# Tuning a minibinder for an Enterococcus PTS EIIB domain

The target is a PTS EIIB type-4 domain-containing protein from Enterococcus.

Target sequence: MKIVLARIDDRLIHGQVVTRWIQYSRAKNVLIIDDEVPNNAFLKQVITLSIPPKINIFIKTISEAIEFIHSNKTNDSFMLLFKYPETVLKLINSGVEIPEINLGGVGAHESRKKFYRNISLSKQEIETLRTISERGSNIFIKSIPEDKDISFQTLIQDS

Starting binder: DDDDDAEEELLALLESVGDDRLVEFLEFVIRSAKELTDDEREFAKEQLWDFFAYDMGSEFGDDDDDLREELYDMLDEVIDENQ

Every structure here is computed, and every binding outcome is a prediction from a modelled interface, not a measurement.

## Helix 3 and the flanking positions

The first step makes Phe43Asp and Tyr54Ser in the binder's helix 3. Phe43 rests against the target's Leu43, Val46 and Ile47, and Tyr54 against its Gln16. As far as predicted binding goes, the pair is severely detrimental, so the starting design remains the parent. No reliable pose emerges. Burying a carboxylate among aliphatic side chains is a likely cost, though the swaps aren't separated.

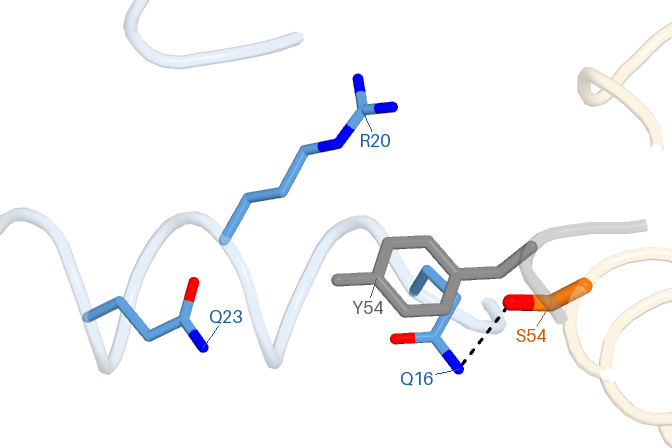
Tyr54Ser near target Gln16, Arg20 and Gln23, with the old side chain gray, the new one orange and target residues blue. Throughout, dashed lines are the polar contacts of just the one model drawn; only those that persist from model to model count as bonds in the text.

Next come Asp50Arg, Tyr54His and Phe60Met. Asp50 forms a salt bridge with target Arg11 and touches His14, while Tyr54 meets target Gln16 and Phe60 target Val17. Predicted binding is greatly diminished, and the parent stays. The complex is too uncertain to read, but an arginine facing Arg11 would plausibly turn attraction into repulsion.

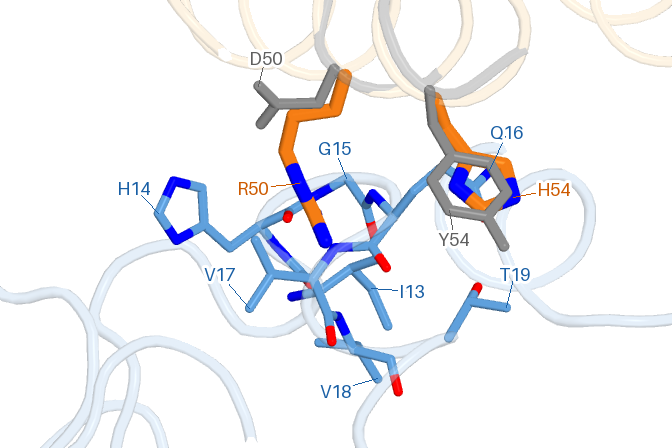
Asp50Arg and Tyr54His beside target Ile13 through Thr19, with the designs superposed.

Ser16Ala in helix 1 and Asp62Glu in a loop change binder residues with no consistent target contact. The pair appears neutral in the prediction and isn't kept. The new side chains also stay off the target, which probably explains it.

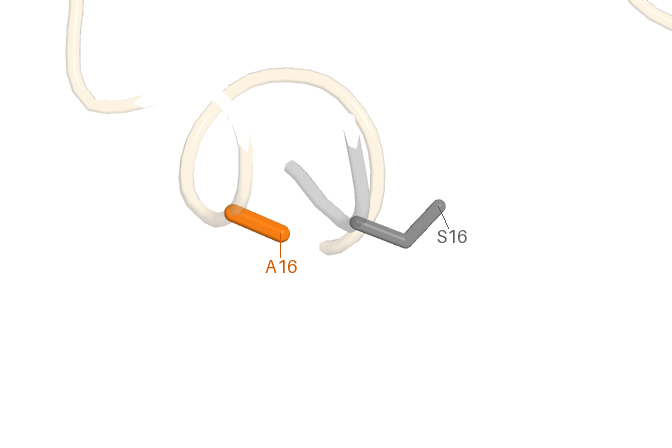
Ser16Ala, with no target residue close enough to draw.

The following step combines Arg21Trp, Ala44Gly and Tyr54Ala. Arg21, in helix 2, only grazes target Leu49 through Pro53; Ala44 sits against target Phe42, and Tyr54 against Gln16. This variant is modelled to bind worse and is dropped. Trp21 lies on target Leu49 and Ser50 and hydrogen bonds to the Leu49 backbone, and Ala54 still reaches Gln16. However, Gly44 hardly meets Phe42, and binder Phe43 loses target Ile47. Thinner hydrophobic packing, plus glycine's poor helix propensity, may outweigh the gains.

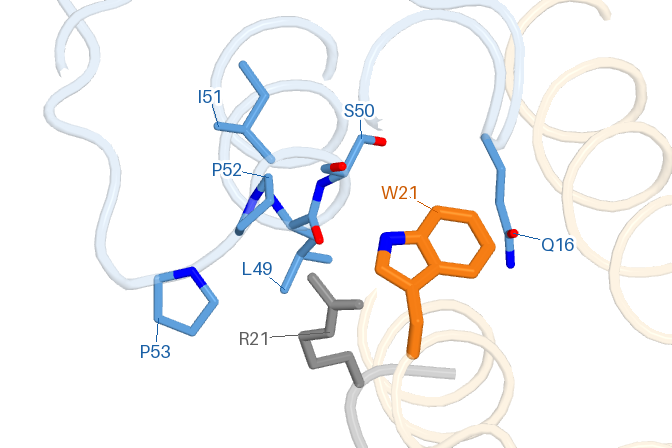
Arg21Trp with target Gln16 and Leu49 through Pro53.

## Around the target's Phe42

Now take Phe28Val, Glu46Gln and Phe60Pro. Phe28, in helix 2, covers target Phe42, Gln45 and Val46; Glu46 brushes target Arg11, and Phe60 touches Val17. Predicted affinity increases, and this becomes the parent. Val28 keeps Phe42 and Gln45, Gln46 still only skims Arg11, and Pro60 has no stable contact. Binder Glu24 and Phe51 now reach target Leu49, and binder Gln47 hydrogen bonds to Ser50. A smaller residue at 28 may let the helices settle differently, but no single swap can take the credit.

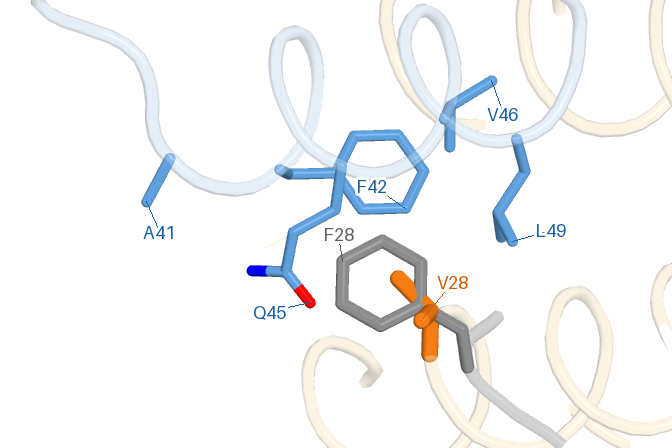
Phe28Val with target Ala41, Phe42, Gln45, Val46 and Leu49.

Ala44Gln, on its own, replaces the methyl group lying against target Phe42. The predicted hold is far looser, so the parent stands. The model finds no convincing pose. There is probably no room for a long polar side chain where helix 3 presses against that ring.

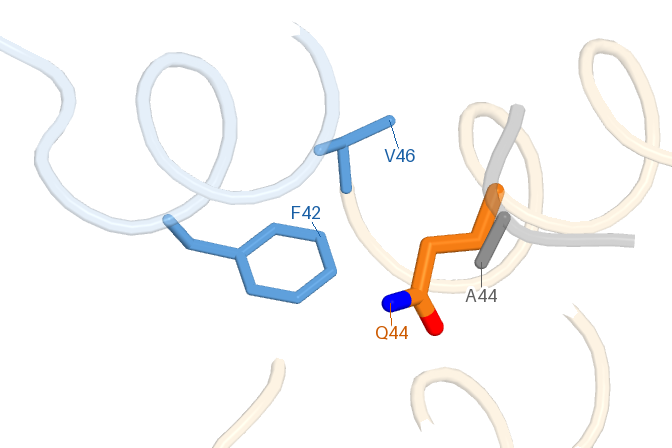
Ala44Gln with target Phe42 and Val46.

Leu36His and Gln46Lys alter a loop residue on target Phe42 and a helix 3 residue at the edge of target Arg11. For predicted binding they are detrimental, and neither is kept. His36 still touches Phe42 and Lys46 lies along Arg11, but binder Val29 loses Phe42 and Phe51 loses target Leu49. A more polar rim around the ring could be responsible, as could neighbouring positive charges.

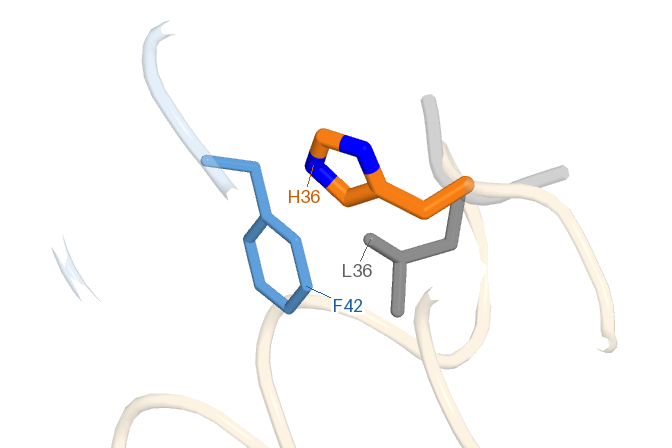
Leu36His beside target Phe42.

Val28Met changes only the residue touching target Phe42 and Gln45. Computed binding is diminished, and valine stays. Met28 contacts Gln45 and Val46 but leaves Phe42, while binder Phe51 comes off target Leu49. Compact valine seems to fit against the ring better than flexible methionine.

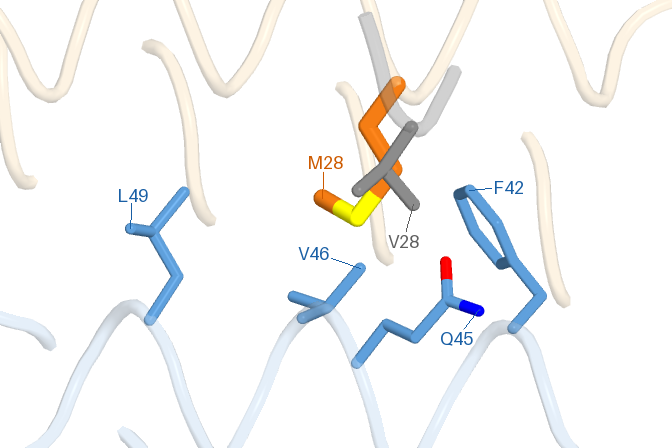
Val28Met with target Phe42, Gln45, Val46 and Leu49.

The next swaps are Phe43Ile and Gln46Glu. Phe43 spans target Leu43, Val46 and Ile47, and Gln46 just reaches target Arg11. In the prediction they appear neutral, leaving the parent unchanged. Ile43 retains only Leu43, whereas Glu46 forms a salt bridge with Arg11. Lost packing and better charge pairing may cancel, or both may matter little.

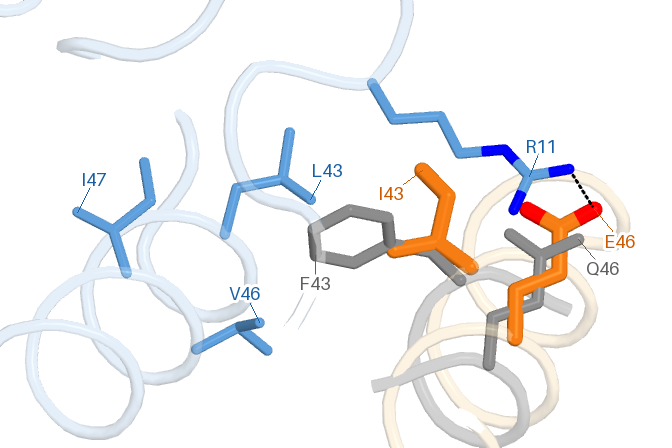
Phe43Ile and Gln46Glu with target Arg11, Leu43, Val46 and Ile47.

Then come Val29Lys, Glu40Thr and Tyr54Arg. Val29 and Glu40 both border target Phe42, Glu40 also hydrogen bonds to target Asn40, and Tyr54 meets Gln16. The variant is predicted to bind far worse and is set aside. With no trustworthy pose, the cause is open, although a lysine charge in the hydrophobic surroundings of Phe42 is a reasonable suspect.

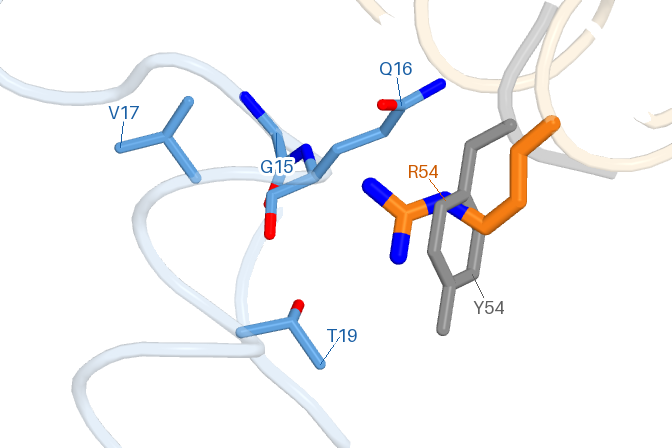
Tyr54Arg near target Gly15, Gln16, Val17 and Thr19, with the designs superposed.

Glu40Arg reverses the charge of that same partner of target Asn40 and Phe42. Modelled affinity decreases, so glutamate stays. Arg40 forms a salt bridge with target Glu36 and lies against Phe42 and Leu43, but the Asn40 hydrogen bond is gone. An exposed salt bridge often yields little after desolvation, and this one may not repay the loss.

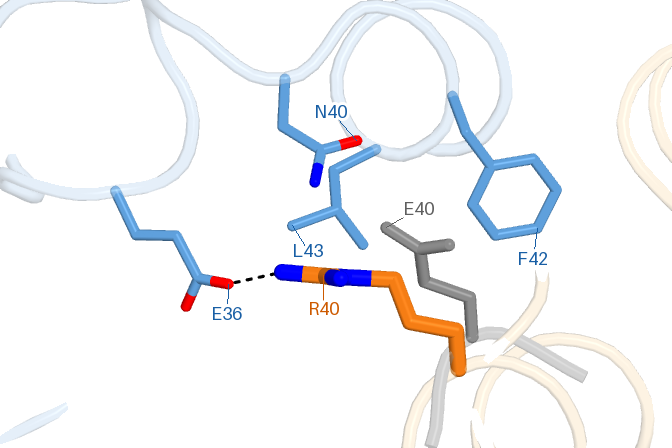
Glu40Arg with target Glu36, Asn40, Phe42 and Leu43.

## The target's Arg11 to Arg20 stretch and Leu49

Glu24Arg and Tyr54Phe change binder residues resting on target Leu49 and Gln16, respectively. The predicted hold is neither tighter nor looser, and the parent stays. Both replacements keep those partners, though binder Phe51 loses Leu49. Apparently neither the charge at 24 nor the tyrosine hydroxyl matters much. Losing the Phe51 contact, which also happened with Val28Met, needn't be costly in itself.

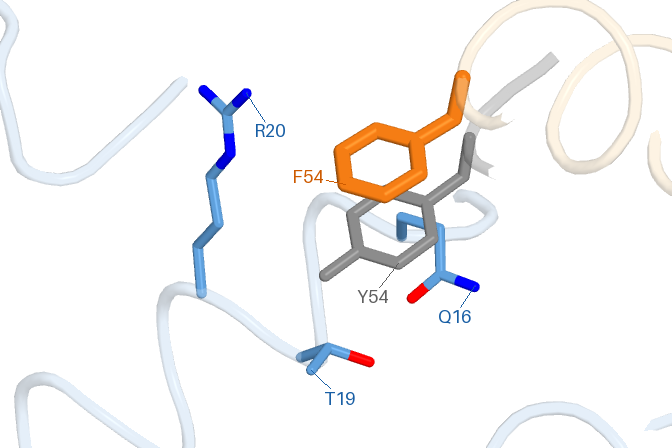
Tyr54Phe with target Gln16, Thr19 and Arg20.

Gln47Glu and Tyr54Met both sit in helix 3. Gln47 touches target Val46 and hydrogen bonds to Ser50, while Tyr54 meets Gln16. As far as predicted binding goes, they are beneficial, and both enter the parent. Glu47 turns to different target residues, forming a salt bridge with Arg11, touching His14 and hydrogen bonding to the Gly15 backbone. Met54 extends across Gln16, Val17 and Arg20. Binder Phe43 and the backbone of Gln46 also engage Arg11, and Phe51 trades Leu49 for Gly15. A carboxylate suits both an arginine and a backbone NH, and methionine can follow an uneven surface, so either swap could contribute.

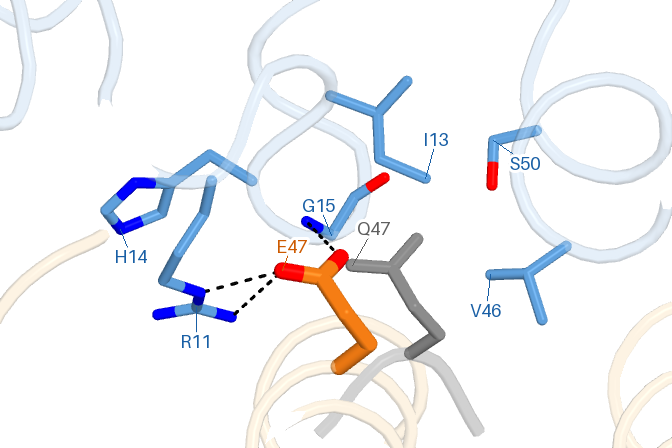
Gln47Glu with target Arg11, Ile13, His14, Gly15, Val46 and Ser50.

The next step makes Ser32Asn, Met54Tyr and Glu70Gln. Ser32 adjoins target Phe42, Met54 spans target Gln16, Val17 and Arg20, and Glu70, in helix 4, has no regular contact. Predicted binding is diminished, and the parent is retained. Asn32 keeps Phe42 and Gln70 stays clear, but Tyr54 reaches only Gln16. Binder Phe51 loses target Gly15, and Pro60 loses a contact it had with target Ile144. This supports methionine at 54, though crowding by Asn32 can't be excluded.

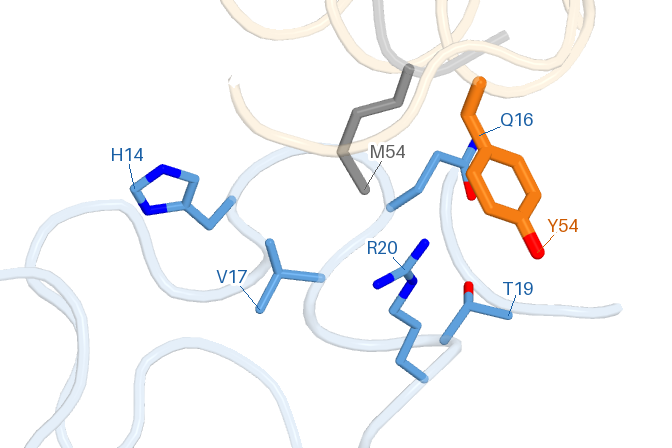
Met54Tyr with target His14, Gln16, Val17, Thr19 and Arg20.

Consider Phe25Ile, Asp50Asn and Asp55His. Phe25 lies on target Val46, Asp50 pairs with target Arg11, and Asp55 hydrogen bonds to Gln16. In the model, the combination appears to compromise binding, and it is dropped. Ile25 shifts to target Leu49, Asn50 touches His14 without the salt bridge, and His55 disengages. Binder Glu47 also loses its bridge to Arg11, and binder Arg31 its hydrogen bond to target Gln45. Some packing is gained elsewhere, but probably too little to replace this polar network.

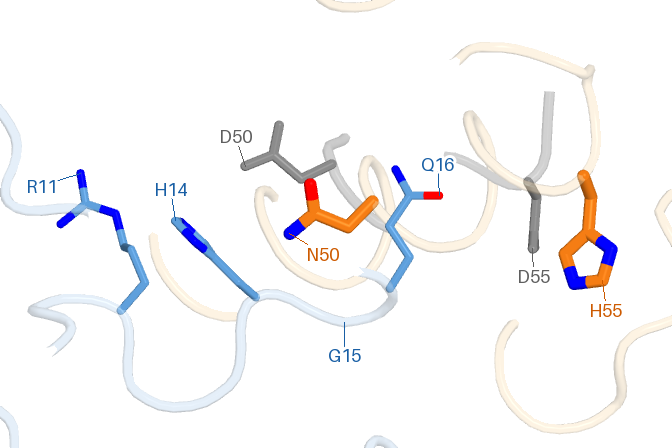
Asp50Asn and Asp55His with target Arg11, His14, Gly15 and Gln16.

Phe51Met changes a helix 3 residue that touches target Gly15, Gln16 and Ser50 and hydrogen bonds to Gln16 through its backbone. The variant is predicted to bind better and becomes the parent. Met51 settles on target Leu49 and Ser50. Binder Arg21 now hydrogen bonds to the backbone of target Leu49 and Ile51 and rests on Pro53, although binder Phe43 and the Gln46 backbone release Arg11, and Glu47 leaves His14. The swap is isolated, so the gain belongs to it; the slimmer side chain likely permits a shift that brings Arg21 within reach.

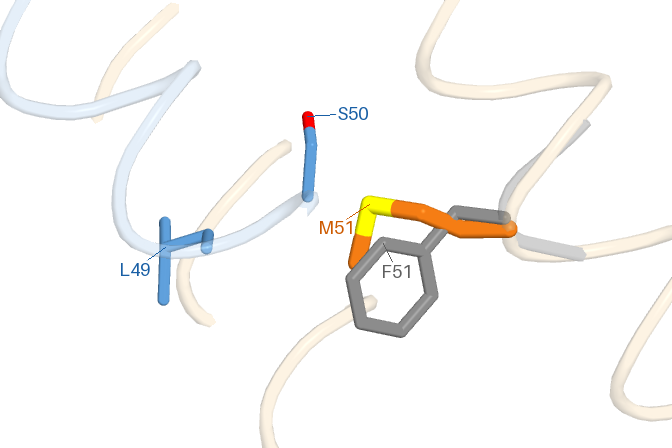
Phe51Met with target Leu49 and Ser50, with the designs superposed.

Another step combines Arg21Tyr, Asp50Thr and Met51Phe. Arg21 holds the target backbone at Leu49 and Ile51. Asp50 pairs with target Arg11, hydrogen bonds to the Gly15 backbone and touches Gln16, while Met51 lies on Leu49 and Ser50. Predicted affinity falls sharply, and the parent stays. Tyr21 touches Leu49 and hydrogen bonds to Ser50, but misses the backbone. Thr50 offers Arg11 a hydrogen bond in place of the salt bridge, and Phe51 returns to Gly15 and Gln16. Reversing the previous swap while weakening both polar anchors plausibly explains the size of the drop.

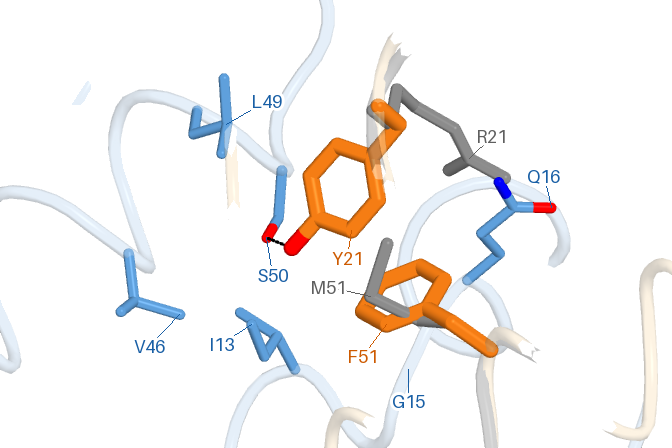
Arg21Tyr and Met51Phe with target Ile13, Gly15, Gln16, Val46, Leu49 and Ser50, with the designs superposed.

## The whole interface

The best design carries Phe28Val, Glu46Gln, Gln47Glu, Phe51Met, Tyr54Met and Phe60Pro. It is predicted to bind far better than the start, with a confidently modelled interface.

Final binder: DDDDDAEEELLALLESVGDDRLVEFLEVVIRSAKELTDDEREFAKQELWDMFAMDMGSEPGDDDDDLREELYDMLDEVIDENQ

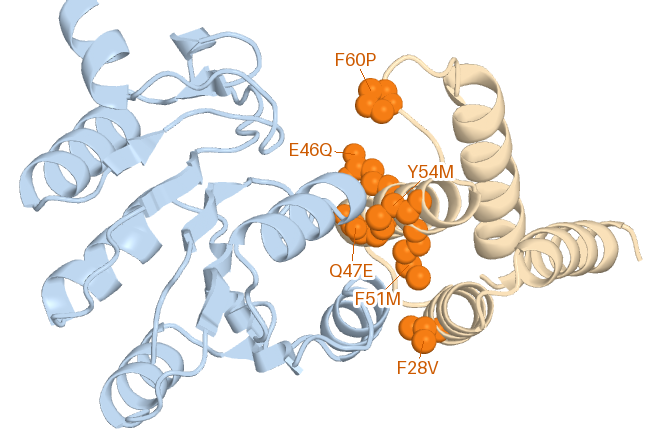
The final complex, with the target pale blue, the binder pale orange and side chains that differ from the start as orange spheres.

The predictions favor a close, largely nonpolar fit around target Phe42, supplied by binder Val28, Val29, Ser32, Leu36 and Ala44, with Glu40 also bonding to target Asn40. Single swaps support alanine over glutamine at 44, valine over methionine at 28 and glutamate over arginine at 40. Binder Phe25 and Phe43 cover the neighbouring aliphatic surface around target Val46, though isoleucine at 43 is tolerated alongside Glu46.

Near target Arg11 and the Gly15 backbone, the predictions favor carboxylates at binder positions 47 and 50. They also favor methionine at 51, against target Leu49 and Ser50, and probably at 54, along Gln16. Arginine at 21 appears well suited to the target backbone at Leu49 and Ile51.

Mostly on the evidence of combined swaps, the things to avoid are charges at binder positions 29 and 43, glycine at 44, positive residues facing target Arg11, and losing the acid at 50.